User: The site on this YebG family protein from Desulfobacterales is a strand with a helix beside it. How can a binder satisfy the strand's backbone hydrogen bonds while fitting the mix of greasy and charged side chains around it?

The target is: MAVEVRYHVIRNGKEVGMYTSKKEADEHDKMLDIAEKLFVFIGKAENVDIKEDSLDELTVYLSRNREEVIRILKNIKPKMPQAKAAASGIDDDKKAEDKPGKGKKK

The starting binder is: MILSIIMADGNEMNFLLEGKTVTPLYEYRNGYRFEYEVKDDILTVYIYRNGRRIETVTINLSSDQ

Structure prediction before any mutation:
């Protein structure tokens, strides 16, 4: 008998992701955990006035891209755009259109 | 995170996973019974219907890198 296994990532009693792979669910869960820690940390910054909704979005962005954030903090050269840049969903290299846009460096 | 094991007839068995801690959620399911165990970070769920084991599901509770 075939069964299905699904993994639901929950925050504040609400489902925020569903996966058939525990690895993907764990990664989403970890990304949100880190974003929550960043939210608390940045919220302690004096003289920084960020709207709560904007801070929430910013911390998710930072967490989702934490490998690059770490490279920046270590003052290491930025990582080259990945072959799967479109899969990340917020890559500024604009490969999704593959139009001769001139914002890309070669 | 919530683990859902979904049978072919649409019945679900749900577990709350908190790291390596497994807590069955209250699920009234006519005709189904389950047992589970956790050994070496592996969750094994044994599913019974009418006194017969019809399925065994194993889940690795360890996080990937």
């Amino acid at each position: 008998m075939a069964v299905e296994v699904r993994y639901h990532v929950i925050r504040n009693g609400k489902e925020v992701g569903m996966y058939t792979s525990k690895k993907e669910a764990d990664e989403h869960d970890k990304m949100l955990d880190i974003a929550e820690k960043l939210f608390v940390f940045i919220g302690k910054a004096e003289n920084v006035d960020i709207k709560e909704d904007s801070l929430d979005e910013l911390t998710v962005y930072l967490s989702r891209n934490r490998e690059e954030v770490i490279r920046i903090l270590k003052n290491i050269k930025p990582k080259m755009p990945q072959a799967k840049a479109a899969a990340s969903g917020i890559d500024d290299d604009k490969k999704a259109e593959d139009k001769p846009g001139k914002g890309k460096k070669k | 995170m919530i683990l859902s094991i979904i049978m072919a007839d649409g019945n679900e068995m749900n577990f709350l996973l908190e790291g390596k801690t497994v807590t069955p959620l209250y699920e009234y399911r006519n005709g189904y019974r389950f047992e589970y165990e956790v050994k070496d970070d592996i969750l094994t769920v044994y599913i019974y219907r009418n006194g017969r084991r019809i399925e065994t599901v194993t889940i690795n509770l360890s996080s990937d890198q």

Expert: The starting design pairs its first strand with the target's, binder I2, S4 and I6 bonding to the backbone of target H8, R6 and E4. Its sixth strand adds side-chain packing. Each step mutates the parent, meaning the best design so far. All structures and outcomes here are computed predictions, untested by experiment.

User: The first step changes I to T at position 2, M to L at 7 and L to A at 17. Binder I2 pairs with target H8 and rests on I10, while the other two graze target V3 and K22. Is this binder weaker or stronger?

Expert: Much weaker, by prediction, with no reliable bound arrangement. Lost hydrophobic bulk may be responsible, but the three mutations cannot be separated.

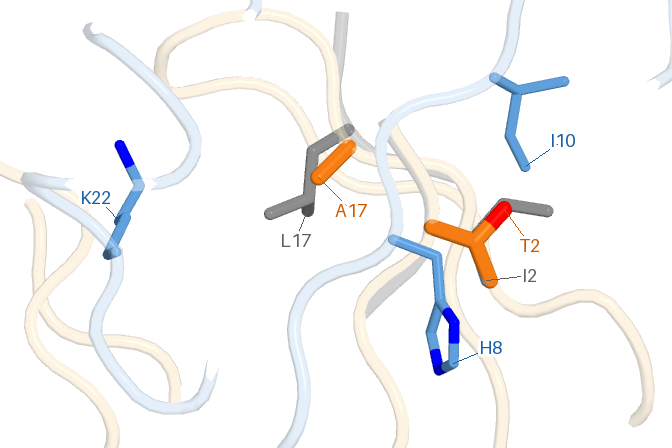
Binder I2T and L17A are shown near target H8, I10 and K22, with old side chains gray, new ones orange and target residues blue. The close-ups each come from a single predicted structure, whose polar contacts are dashed; only those that persist from model to model count as bonds in the text.

User: Binder E55, in the sixth strand, lies against target V3. How does E to Q at position 55 affect the thermodynamic favourability of binding?

Expert: It is predicted to go down. Glutamine removes the charge but still touches target V3, so the contacts leave the loss unexplained.

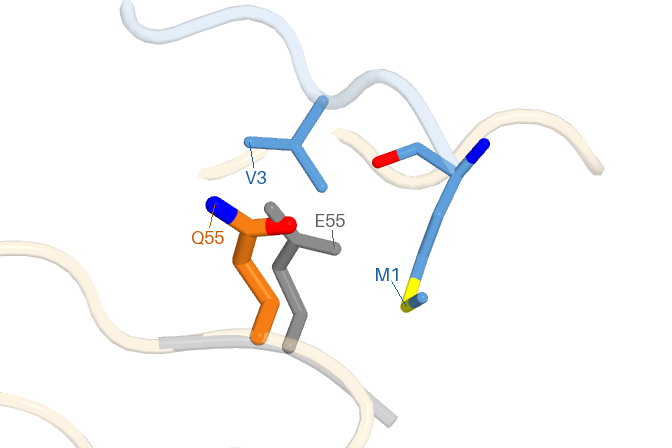
Binder E55Q is shown with target M1 and V3.

User: Binder L3 leans on target Y7. Is binding diminished with L to Y at position 3?

Expert: Yes, predicted binding is greatly diminished. Tyrosine reaches target V5 as well as Y7, and a backbone hydrogen bond to target K22 passes from binder L61 to S62. The larger ring may displace its neighbours.

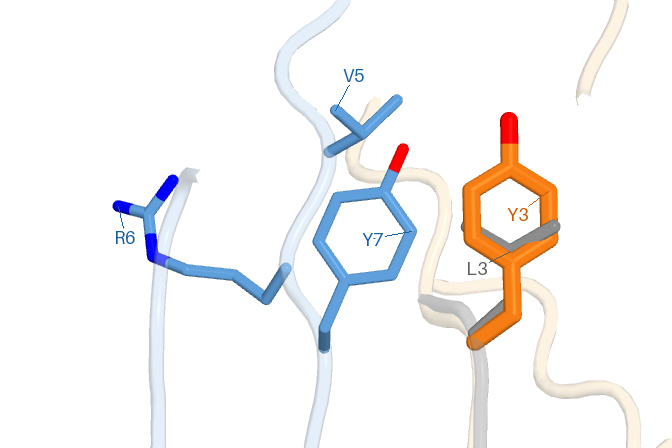
Binder L3Y is shown with target V5, R6 and Y7.

User: Next come S to R at position 4, I to Y at 5 and N to K at 60. Binder S4 hydrogen-bonds to target R6 and H8, I5 touches target V3, and N60 skims target K22. Weaker or stronger?

Expert: Far weaker, as modelled. Arginine keeps the backbone pairing but trades the hydrogen bond to target H8 for packing, and tyrosine covers target V3 and V5. The lost bond or the added bulk could be the cost.

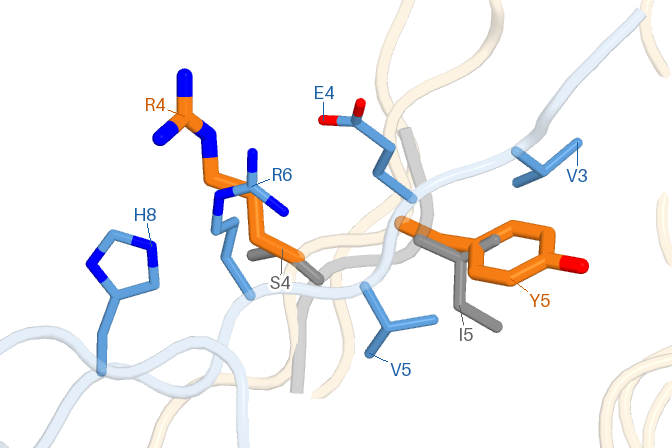
Binder S4R and I5Y are shown with target V3, V5, R6 and H8.

User: What does I to L at position 5, against target V3, do to the favourability of binding?

Expert: It is essentially unaffected in the prediction, and the parent stays. Leucine moves to target V5 while binder V57 picks up target V3, plausibly an even exchange of hydrophobic contacts.

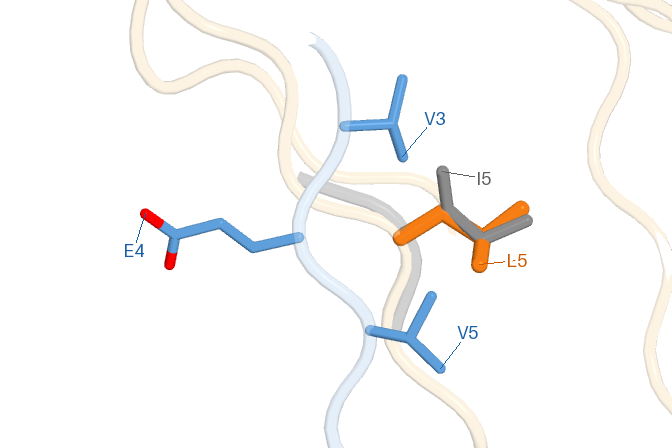
Binder I5L is shown near target V3, E4 and V5, with the parent overlaid on the new pose.

User: Is binding diminished by E to M at position 55, also beside target V3?

Expert: Yes, computed binding is diminished. Methionine touches target M1 and V3, but binder I5 loses target V3, which may offset the gain.

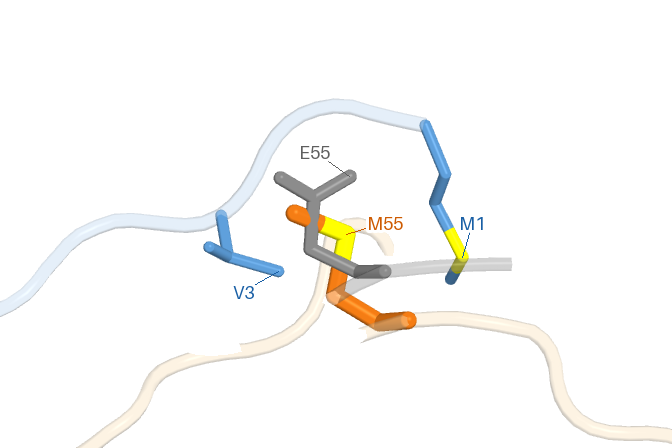
Binder E55M is shown with target M1 and V3.

User: Take M to G at position 1, L to S at 3 and E to K at 55. Binder M1 nestles among target Y7, A25 and D26, and the others touch target Y7 and V3. Weaker or stronger?

Expert: Much weaker is the prediction, and no dependable complex forms. Glycine and serine probably leave too little side chain to cover target Y7, though neither is tested alone.

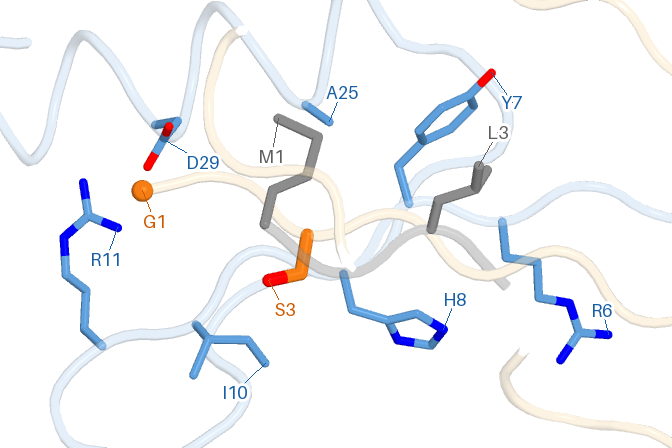
Binder M1G and L3S are overlaid on the parent's pose near target Y7, A25 and D29.

User: Now Y to R at position 32, E to Y at 55 and L to Y at 61. Binder Y32, in a loop, has no steady partner, E55 meets target V3, and L61's backbone bonds to target K22. How does favourability respond?

Expert: It falls steeply in the prediction. Binder Y55 keeps target V3, R32 stays unengaged, and Y61 adds packing against target Y7 and K22, while binder I59 loses that lysine. The contacts single out no cause.

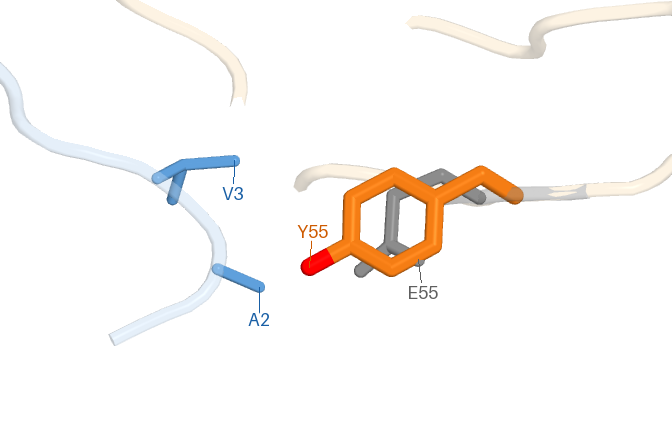
Binder E55Y is shown near target A2 and V3, with the parent overlaid on the new pose.

User: Consider I to T at position 6, I to V at 54 and E to D at 55. Binder I6 lies across target E4 and R6, I54 has no lasting contact, and E55 touches target V3. Is binding diminished?

Expert: Yes, it is expected to be. Threonine keeps the backbone bond but loses the packing, perhaps because it covers less of those charged residues' carbon stems. Binder S4's bond to target H8 and I5's contact with target V3 also disappear.

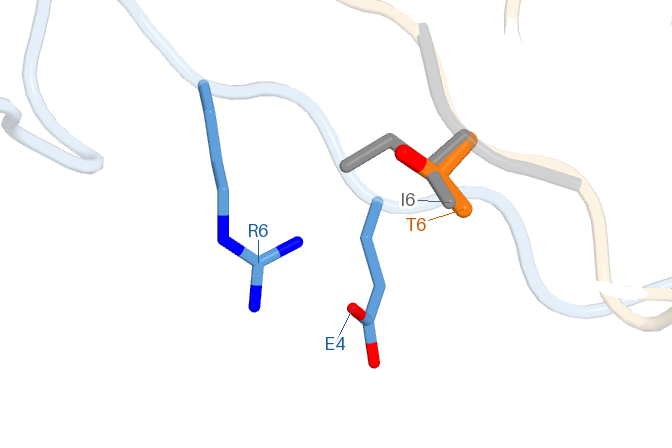
Binder I6T is shown with target E4 and R6.

User: What about M to F at position 1, I to Q at 54 and E to D at 55? The methionine sits between target strand and helix, the isoleucine is unengaged, and the glutamate meets target V3. Weaker or stronger?

Expert: Far weaker, as computed, without a trustworthy placement. A rigid ring may not fit where methionine bends, but the other mutations could contribute.

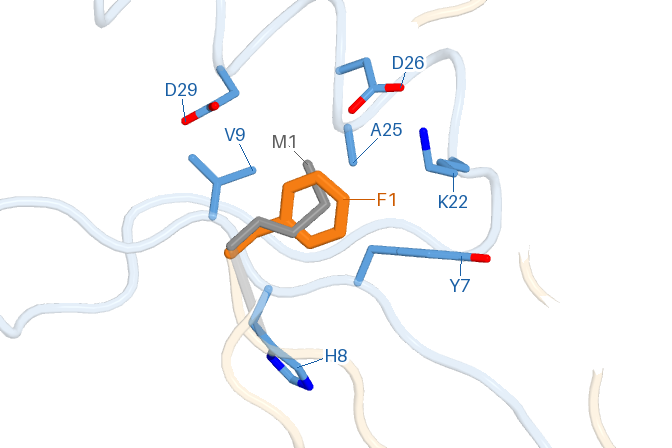
Binder M1F is shown with target Y7, A25 and D26.

User: How is favourability affected by E to K at position 55 alone, next to target V3?

Expert: The prediction has it going down. Lysine keeps target V3 and bonds to the backbone of target M1, while binder M1 gains target D29. These added contacts do not account for the decline.

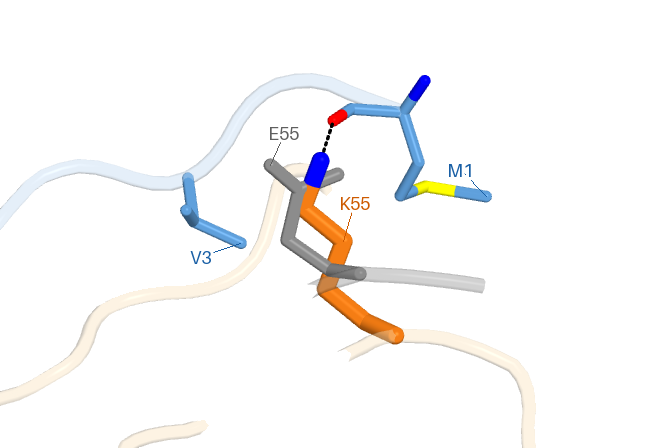
Binder E55K is shown with target M1 and V3.

User: This step combines M to K at position 7, I to V at 54 and E to K at 55. Binder M7 only brushes target V3, E55 rests on it, and I54 has no steady partner. Is binding diminished?

Expert: No, predicted binding is enhanced, and all three mutations enter the new parent. Binder K7 pairs with the backbone of target E4, V54 touches target M1, and K55 touches target M1 and V3. The first strand slips by one residue: binder M1 now pairs with target I10 and bonds to target D29, while binder I2 takes over the pocket at target Y7, A25 and D26. This new register probably underlies the gain, though no single mutation can take the credit.

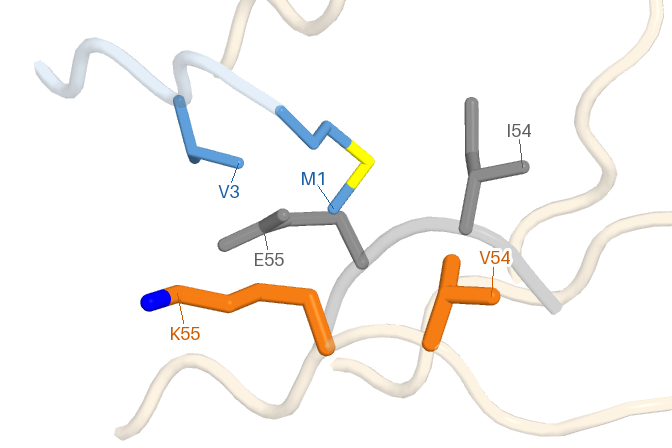
Binder E55K and I54V are shown with target M1 and V3.

User: Next are I to F at position 2, I to V at 6 and Y to F at 32. Binder I2 fills that pocket, I6 now touches target V5, and Y32 touches target M1. Weaker or stronger?

Expert: Much weaker in the prediction, with no convincing complex. Phenylalanine may overfill the pocket, although it again arrives with other changes.

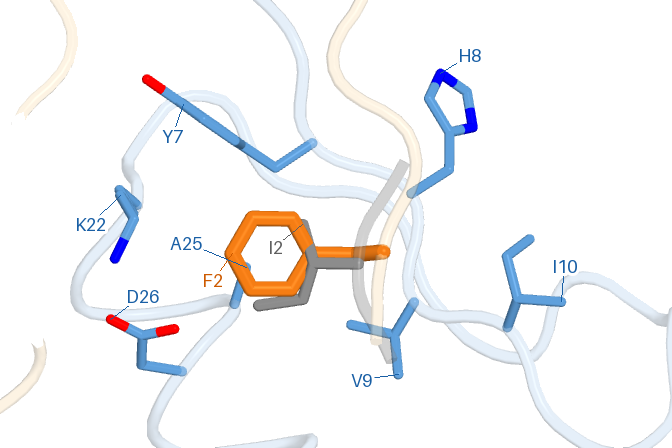
Binder I2F is shown with target Y7, A25 and D26.

User: Binder D9, in a loop, sits against target M1. How does D to S at position 9 affect favourability?

Expert: Computed favourability drops sharply, and the binder has no reliable placement. Aspartate may support the loop's shape or complement the target's positive amino terminus; one packing contact hardly explains so much.

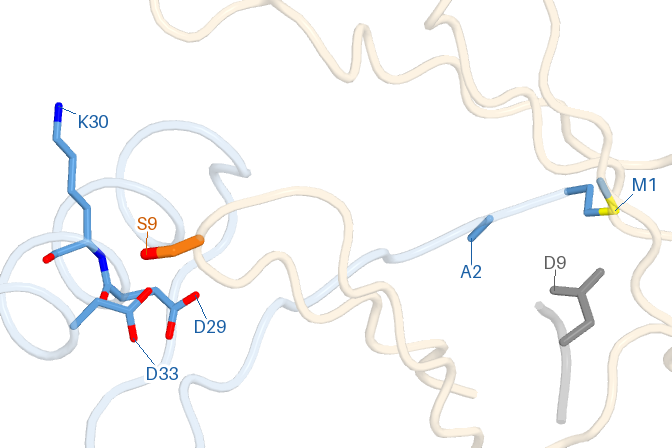
Binder D9S is overlaid on the parent's pose near target M1 and A2.

User: Suppose K to N at position 7, K to E at 55 and N to D at 60. Binder K7 pairs with target E4, K55 touches target M1 and V3, and N60's backbone bonds to target K22. Is binding diminished?

Expert: Yes, as modelled. Both hydrogen bonds go, and binder E55 retains only target V3. Binder M1 returns to the pocket, suggesting that the strand slides back to its earlier register.

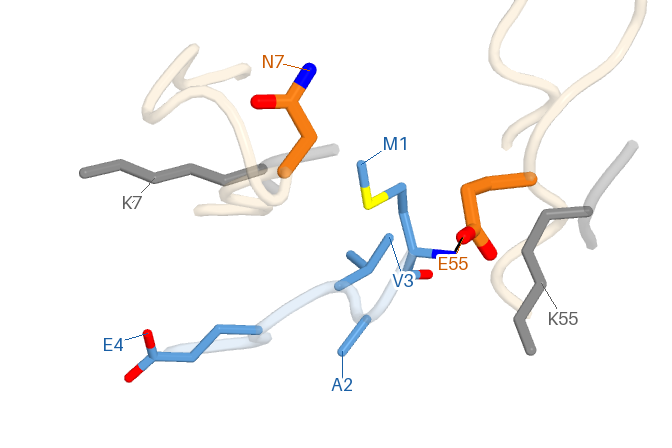
Binder K55E and K7N are shown with target M1, A2, V3 and E4.

User: Binder L61, in the tail, only grazes target K22. Weaker or stronger with L to A at position 61?

Expert: Far weaker, by prediction. Alanine grazes the same lysine, and binder S62 gains a backbone bond to it. The contacts offer no explanation; leucine may support the binder's own structure.

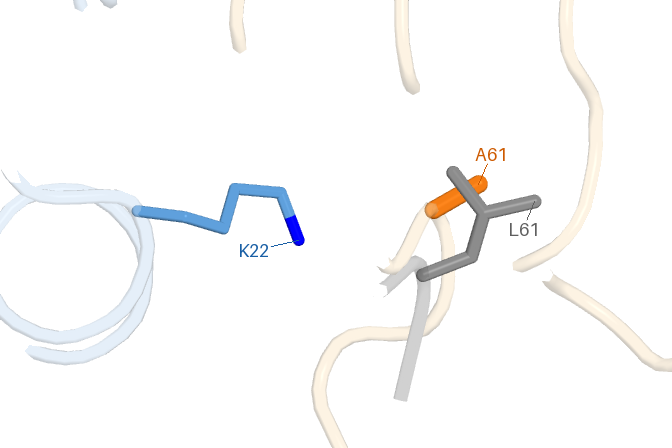
Binder L61A is shown with target K22.

User: Binder A8, at the end of the first strand, scarcely reaches target A2 and V3. How is favourability affected by A to Y at position 8?

Expert: It is predicted to go up, and this variant becomes the parent. Tyrosine lies against target M1, A2 and V3, while binder V57 replaces I47 on target V3. The ring likely covers nonpolar surface that alanine leaves exposed.

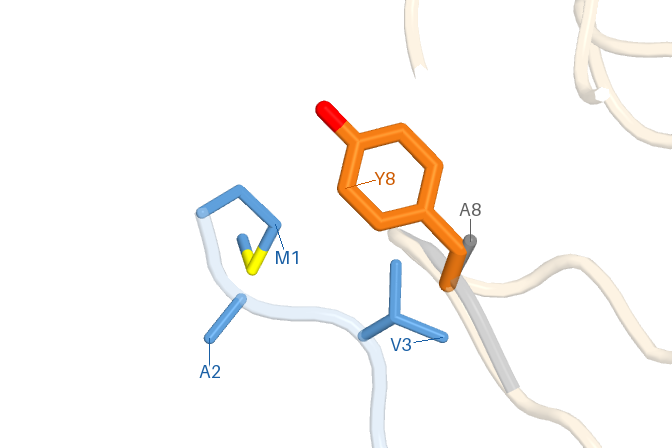
Binder A8Y is shown with target M1, A2 and V3.

User: Now M to Y at position 1, L to F at 3 and I to P at 6. Binder M1 and L3 pair with target I10 and H8 respectively, both resting on that isoleucine, and binder I6 touches target V5. Is binding diminished?

Expert: Yes, severely in the prediction, with no credible bound structure. Proline lacks a backbone NH and tends to break strands, making it a suspect, though the two rings may also crowd the interface.

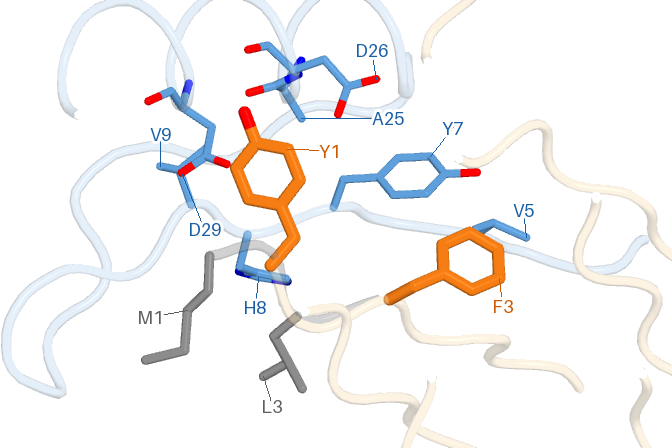
Binder M1Y and L3F are overlaid on the parent's pose near target Y7, H8 and D29.

User: Which design is best overall, and what does this target want?

Expert: The best predicted binder carries M7K, A8Y, I54V and E55K: MILSIIKYDGNEMNFLLEGKTVTPLYEYRNGYRFEYEVKDDILTVYIYRNGRRVKTVTINLSSDQ

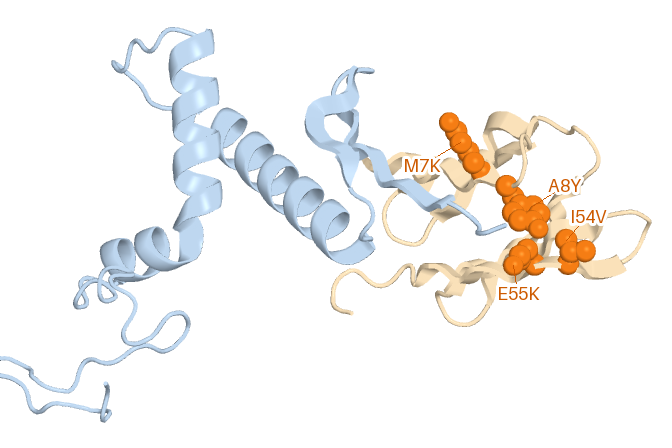
The final complex is shown with the target pale blue, the binder pale orange and side chains that differ from the start as orange spheres.

The predictions favor a strand whose positions 1, 3, 5 and 7 pair with the backbone of target I10, H8, R6 and E4. They favor aliphatic side chains along it: binder M1 and L3 on target I10, binder I2 between target Y7 and the helix, and binder I6 on target V5. At the target's amino terminus, they favor tyrosine at binder position 8 and aspartate at 9. From the sixth strand, hydrophobic V57 covers target V3, and I59 covers target Y7 and K22. Binder K55 is favored together with K7 and V54, but not alone.

They disfavor trimming binder D9 to serine or L61 to alanine, and tyrosine at position 3 in the starting register. Less certainly, since these come only in combinations, they disfavor rings at binder positions 1 and 2, small or polar replacements for the first three residues, and proline within the pairing strand.